Interviewer: The target is the Ubiquitin 3 binding protein But2 C-terminal domain-containing protein from Pleosporales: MRALTLLAVLFGASSTATLIHTEFPHLLIALKQSQPDTHFDTQFDATVSYFNATGLSKHVEISFDVPDNEAAICRLNFLINTSPQKNAPYSLSGMPPYALNISRLQPTINKDTDTWNSRPNVTDYMATYLLTQAGSVSTAFSKWFPCPKGQIAQFLLLPADEERDFEYYWFELDYPKQDGGPHGVVLEMHT

The starting nanobody, numbered sequentially along its chain, is: EVQLVESGGGLVQPGGSLTLSCAASGFTDRPYVTAWYRQAPGKKRELVAGISYGGAARYMDSVKGRFTISRDNAKNSVYLQMNSLRAEDTAVYYCARHTYNEALGIFLEHWGQGTLVTVSS

Predicted starting complex, target first:
């Protein structure tokens, strides 16, 4: 009962933050458990998956070049653009609930050599997003953090668990709000 | 039969310009992205630029500000305008067309044969 009162106060305090910039990933690098010593170059699309029959996963390393601006506090977001006029590509399959995690990495991604077996260490749990077949996304958890302005910020996208079949494919696209907004993972920068 | 044909490659001086074309024919699947890749001698194929069916463009850092990708959906074609060319831009350029087959529920990737761009040093 007393914990609910604290939660309400915290929500009220965050109402003054203003989104001033949305940054898109500079790198999207596949890590495939089926090819654990193979390097894959950065692409504009990505897949996160786990298949229970094989026990094999795909993860995605992401890197942002964080601009030096007036923002103070940051959060990740994950978005699906379902505008039929824009035909943003995505595919979701497996067993519901469909959930995707984001973890923070030591900022040591090597874009030329990283593999499933040779990746930076995870340093923090950042977010969980719930997806639906209809293309909706809800936030189960998303951590606010000080913006690492003028630096790189690096993360790992992975399945939320290794118990249910899950596959999400998307092509990362920067559509403006009037076109249904971003499609994929973004870094939100707030004052 | 499905075909992607790249054209417009050639020999140019540093600082020069070329326009590459990627013409698609015979496709019945719904396209969602076309991307340009390049492969220099002795190097692996690397991503250059991509454009969605809806017109959203993305560029790798090595070409940002110098190359412009565009498309003409009526002609089923994608173009790469290459300006301020440098010796390191010398490569065979390939277009890749990404489609979704609704009947099979799968994504497909189709490649052209490539067009050579040589920038003399």

All structures and outcomes here are computed predictions, not laboratory measurements.

What's the predicted binding outcome of A56→F in the binder's CDR2?

Designer: A reduction. Alanine rests against the target's L173 and Y175, and with phenylalanine the complex has no reliable pose. The ring may be too big for that spot. The starting design remains our template.

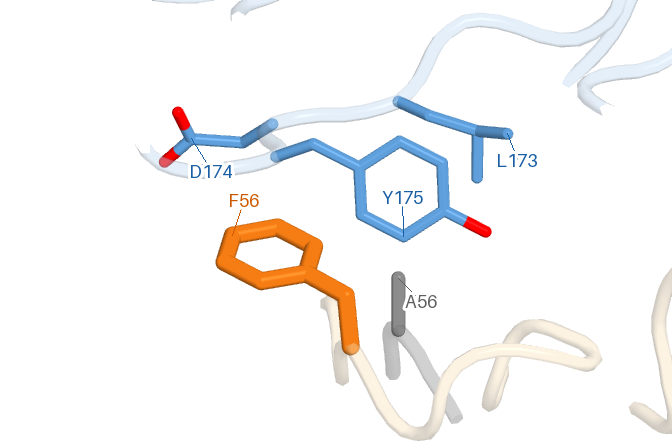
A56→F near target L173, D174 and Y175, with the old side chain gray, the new one orange and target residues blue. The close-ups each come from a single predicted structure, whose polar contacts are dashed; some don't hold up in repeat predictions, and the text doesn't count them.

Interviewer: Any predicted binding penalty from V33→M in CDR1?

Designer: None, and no bonus either. Both side chains lie against the target's F171, so the longer methionine seems to do the same hydrophobic job. The template keeps valine.

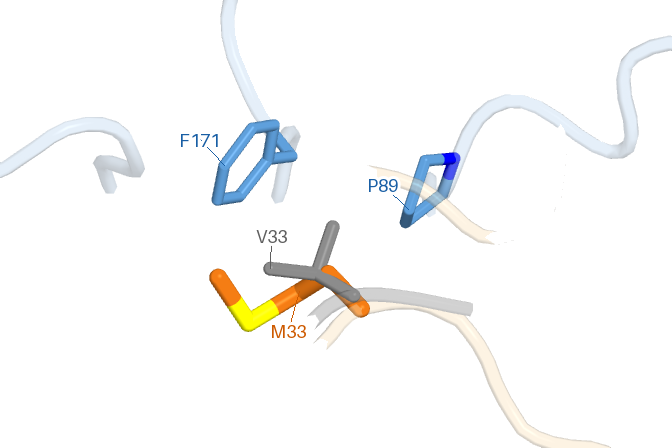
V33→M with target P89 and F171.

Interviewer: Is G50→Y in CDR2 harmful or helpful to the modelled complex?

Designer: Harmful. Glycine just grazes the target's F44, and the tyrosine variant cannot be placed with confidence. Perhaps having no side chain here lets the two surfaces approach. Glycine stays.

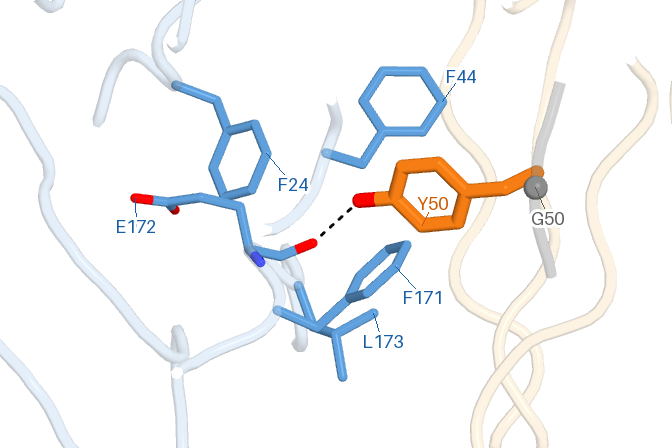
G50→Y with target residues including F44, F171 and L173.

Interviewer: What's the expected effect of S52→D, also in CDR2?

Designer: Weaker predicted binding. Serine touches the target's L173 and hydrogen-bonds to its Y175. Aspartate yields no dependable pose, possibly because a charge is costly to bury beside leucine. The template is unchanged.

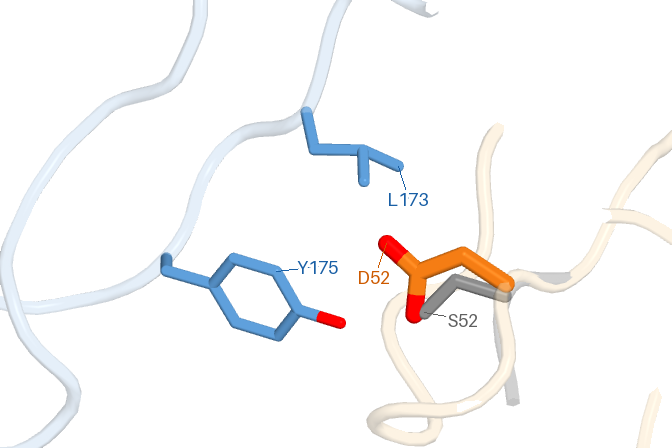
S52→D, with the variant laid onto the earlier design's pose, beside target L173 and Y175.

Interviewer: Does F107→I in CDR3 carry a predicted penalty?

Designer: No, nor a gain. Phenylalanine contacts the target's S91 and Y169. Isoleucine keeps only Y169, while binder V33 picks up target P89. Those changes may offset each other, and the substitution is not carried forward.

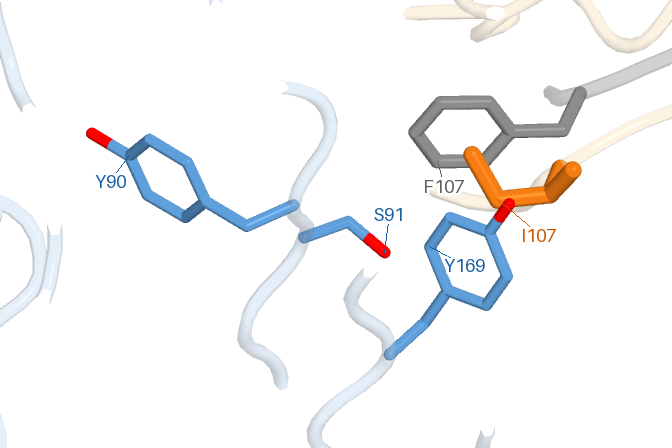
F107→I with target Y90, S91 and Y169.

Interviewer: Does H98→R in CDR3 harm or help the predicted complex?

Designer: It helps. Histidine has no consistent partner, whereas arginine hydrogen-bonds to the target's Q43 and lies against its D45, forming a salt bridge. A long, positive side chain seems well suited to reaching that acid.

The pose also shifts. Binder R45 replaces K44 in the salt bridge to target D41, and K44 now meets target D112. Binder R30 loses its hydrogen bond to target N87, and binder Y32 leaves target P89. This variant becomes the template.

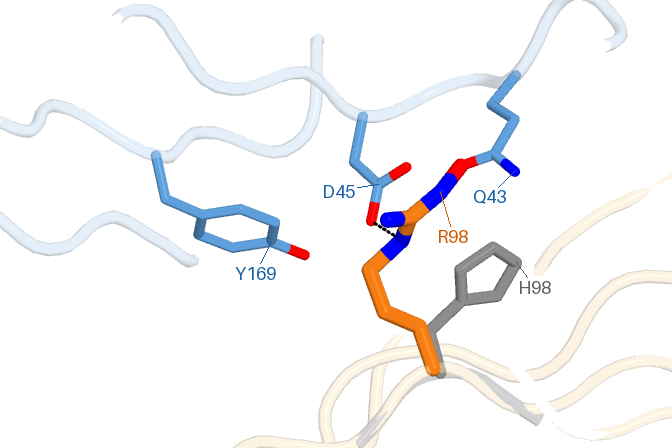
H98→R, with the old binder laid onto the new pose, beside target Q43, D45 and Y169.

Interviewer: What does E109→T in CDR3 do to predicted binding?

Designer: It reduces it. In this template glutamate hydrogen-bonds to the target's Q43, while threonine, probably too short, finds no lasting contact.

Elsewhere, binder V33 gains target P89, and binder S52 forms a hydrogen bond to target Y175. Binder K44 leaves target D112 and takes the D41 salt bridge back from binder R45, while binder Y32 loses target Y169. The gains apparently fall short of the losses, so glutamate stays.

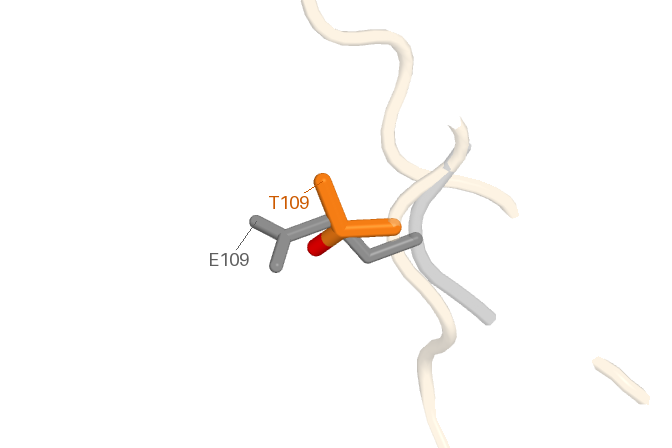
E109→T, with the old binder laid onto the new pose and no target residue close enough to draw.

Interviewer: Any expected binding cost from R58→F in CDR2?

Designer: Yes, a large one. Arginine lies against the target's F44 and F171 and hydrogen-bonds to the backbone of its E172. Phenylalanine cannot donate that bond, which may be part of why no convincing pose emerges. Arginine is retained.

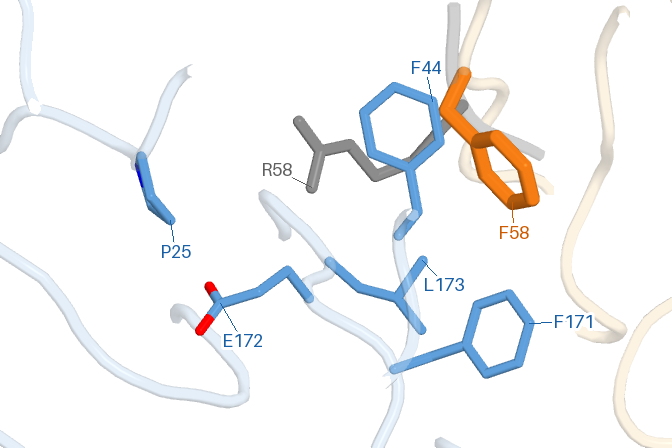
R58→F with target residues including F44, F171 and E172.

Interviewer: Is R58→W harmful or helpful in the prediction?

Designer: Very harmful, and again the placement is uncertain. Tryptophan can donate a hydrogen bond, but its rigid rings probably cannot follow arginine's path past target F44 and F171 to the E172 backbone. The template stands.

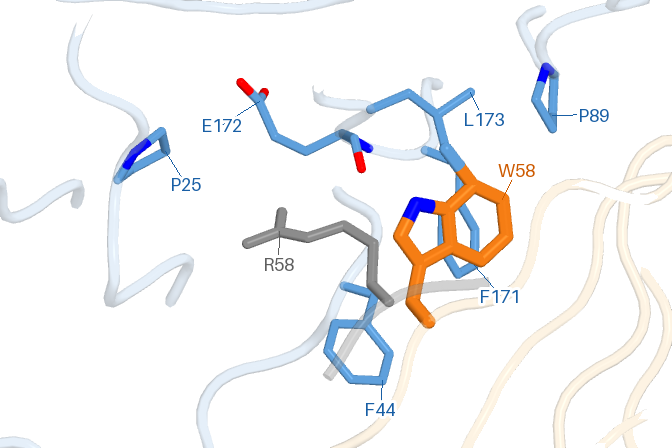
R58→W with target residues including F44, P89, F171 and E172.

Interviewer: What's the computed binding outcome of G50→N?

Designer: A large reduction. In the current template glycine lightly brushes the target's F44 and F171. Asparagine leaves no trustworthy pose, suggesting that even a modest polar side chain fits badly by those rings. It is not kept.

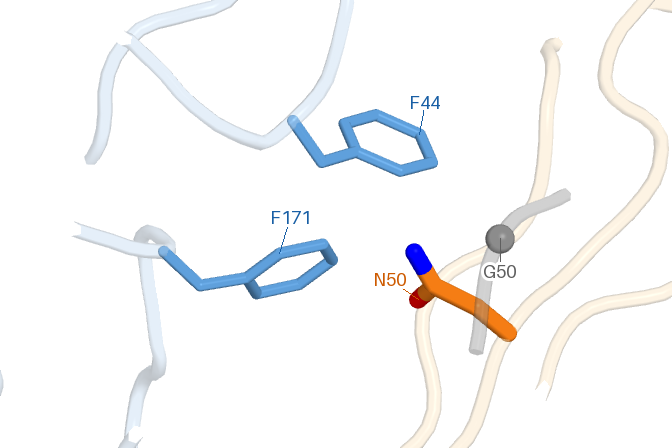
G50→N with target F44 and F171.

Interviewer: Any predicted penalty from G50→L?

Designer: Yes, a heavy one, also without a settled pose. Leucine would ordinarily suit aromatic neighbors like target F44 and F171. Since aromatic, polar and aliphatic replacements all lose, lack of room is the likeliest explanation. Glycine remains.

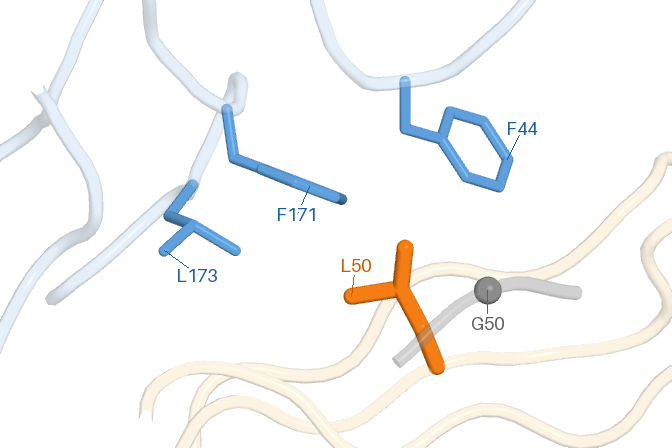
G50→L with target F44, F171 and L173.

Interviewer: Is F107→V harmful or helpful to the modelled complex?

Designer: Helpful, by a wide margin. Valine preserves phenylalanine's contact with the target's Y169, and the differences appear elsewhere. Binder Y32 now nestles against target P89 and Y90 and hydrogen-bonds to the Y90 backbone. Binder K44 loses target D112, and binder R45 loses its salt bridge to target D41.

The smaller side chain may let CDR1 settle closer. Isoleucine was neutral, but it is slightly larger and sat in a template without R98, so size and background cannot be separated. The template now carries H98→R/F107→V.

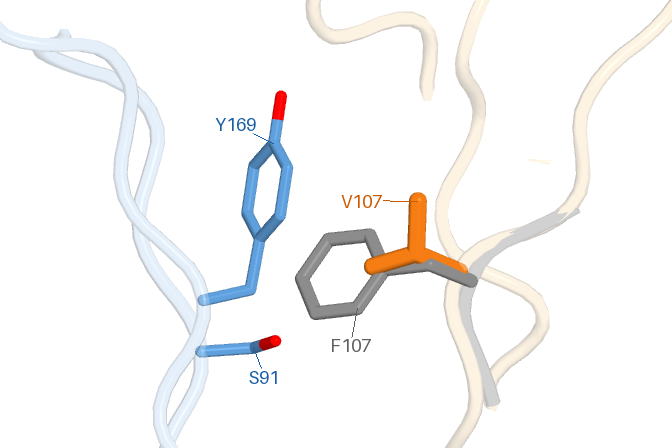
F107→V, with the old binder laid onto the new pose, beside target S91 and Y169.

Interviewer: How does predicted binding respond to Y59→M in CDR2?

Designer: It drops. Both residues only skim the target's F44, so the contacts don't explain the loss. Tyrosine stays.

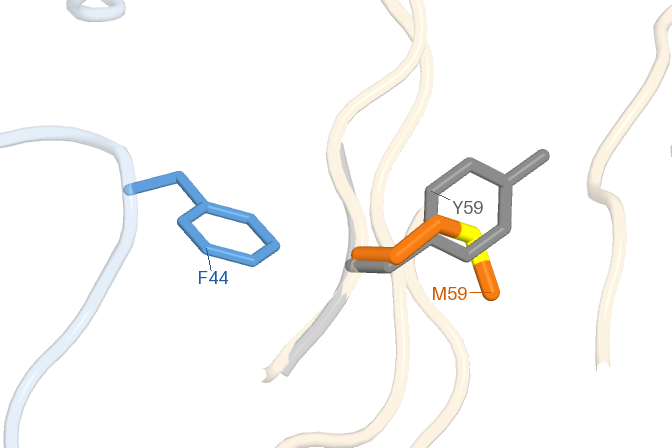
Y59→M with target F44.

Interviewer: Is a binding penalty expected from T34→D in CDR1?

Designer: No, and no benefit either. Neither residue engages the target steadily, which may be why the added charge is tolerated. The template keeps threonine.

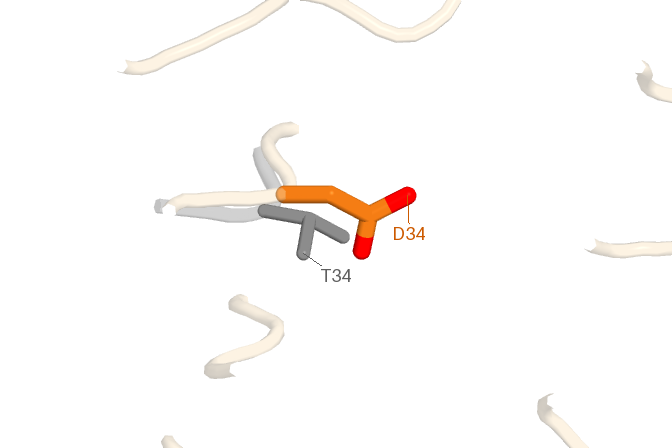
T34→D, with no target residue near enough to draw.

Interviewer: Does R58→V harm or help the computed complex?

Designer: It harms it. Valine still meets the target's F44 and F171, but lacks arginine's contact with L173 and its hydrogen bond to the E172 backbone. Taken with the aromatic variants, this suggests the position needs reach and a polar tip as well as hydrophobic contact. Arginine stays.

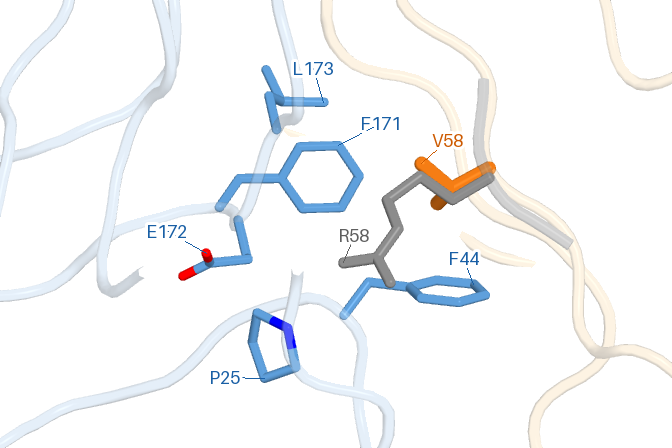
R58→V with target residues including F44, F171, E172 and L173.

Interviewer: What's the predicted binding outcome of Y32→L in CDR1?

Designer: An improvement. Tyrosine contacts the target's P89, Y90, S91 and Y169 and hydrogen-bonds to the Y90 backbone. Leucine keeps only P89 and Y169, but binder R30 takes over bonding to that backbone. In CDR3, the backbone of binder G105 gains a hydrogen bond to target S93, and binder I106 meets target F51. A more compact hydrophobic residue may let both loops fit better. This substitution joins the template.

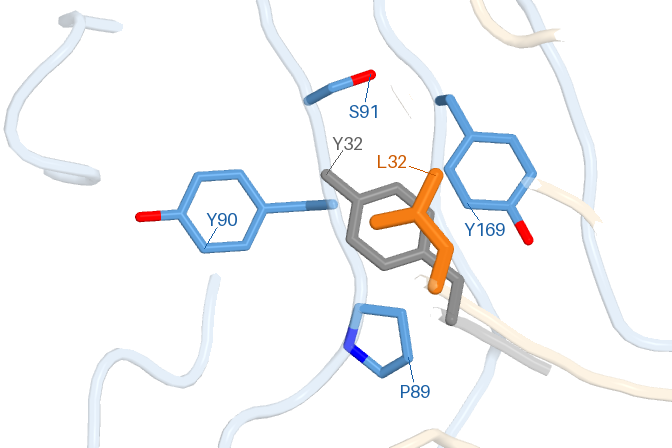
Y32→L with target P89, Y90, S91 and Y169.

Interviewer: Which design ranks highest overall?

Designer: The one carrying Y32→L/H98→R/F107→V. It is predicted to bind far better than the start, with a confidently modelled interface. Its sequence is: EVQLVESGGGLVQPGGSLTLSCAASGFTDRPLVTAWYRQAPGKKRELVAGISYGGAARYMDSVKGRFTISRDNAKNSVYLQMNSLRAEDTAVYYCARRTYNEALGIVLEHWGQGTLVTVSS

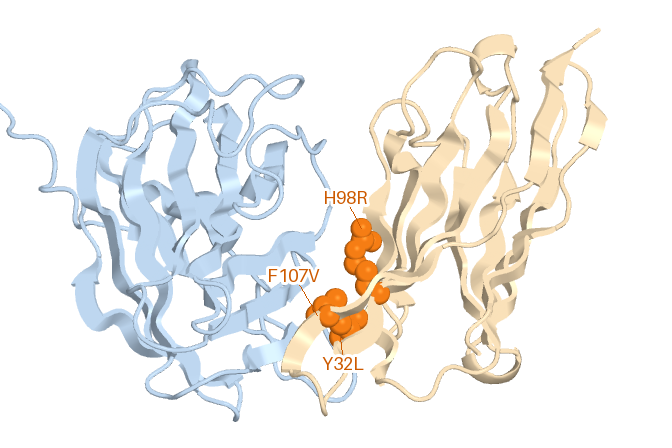
The whole final complex, with the target pale blue, the binder pale orange and the side chains that differ from the start as orange spheres.

Interviewer: What does this target want from a binder?

Designer: The predictions favor hydrophobic cover for its aromatic residues, using side chains of moderate size. Binder L32 and V107 meet target Y169, binder V33 meets target P89 and F171, and the binder's framework residues L47 and M60 cover target F44.

They also favor arginine at binder position 98, pairing with target D45, and at 58, reaching past target F44 and F171 to the E172 backbone. The framework adds polar contacts, with binder Y37 hydrogen-bonding to target Q43 and binder K44 forming a salt bridge with target D41.

On the binder, methionine at 33 and aspartate at 34 are tolerated without gain. The predictions argue against adding a side chain at G50, a bulky ring at A56 or a negative charge at S52, and against hydrophobic replacements for R58. They also prefer Y59 to methionine and E109 to threonine.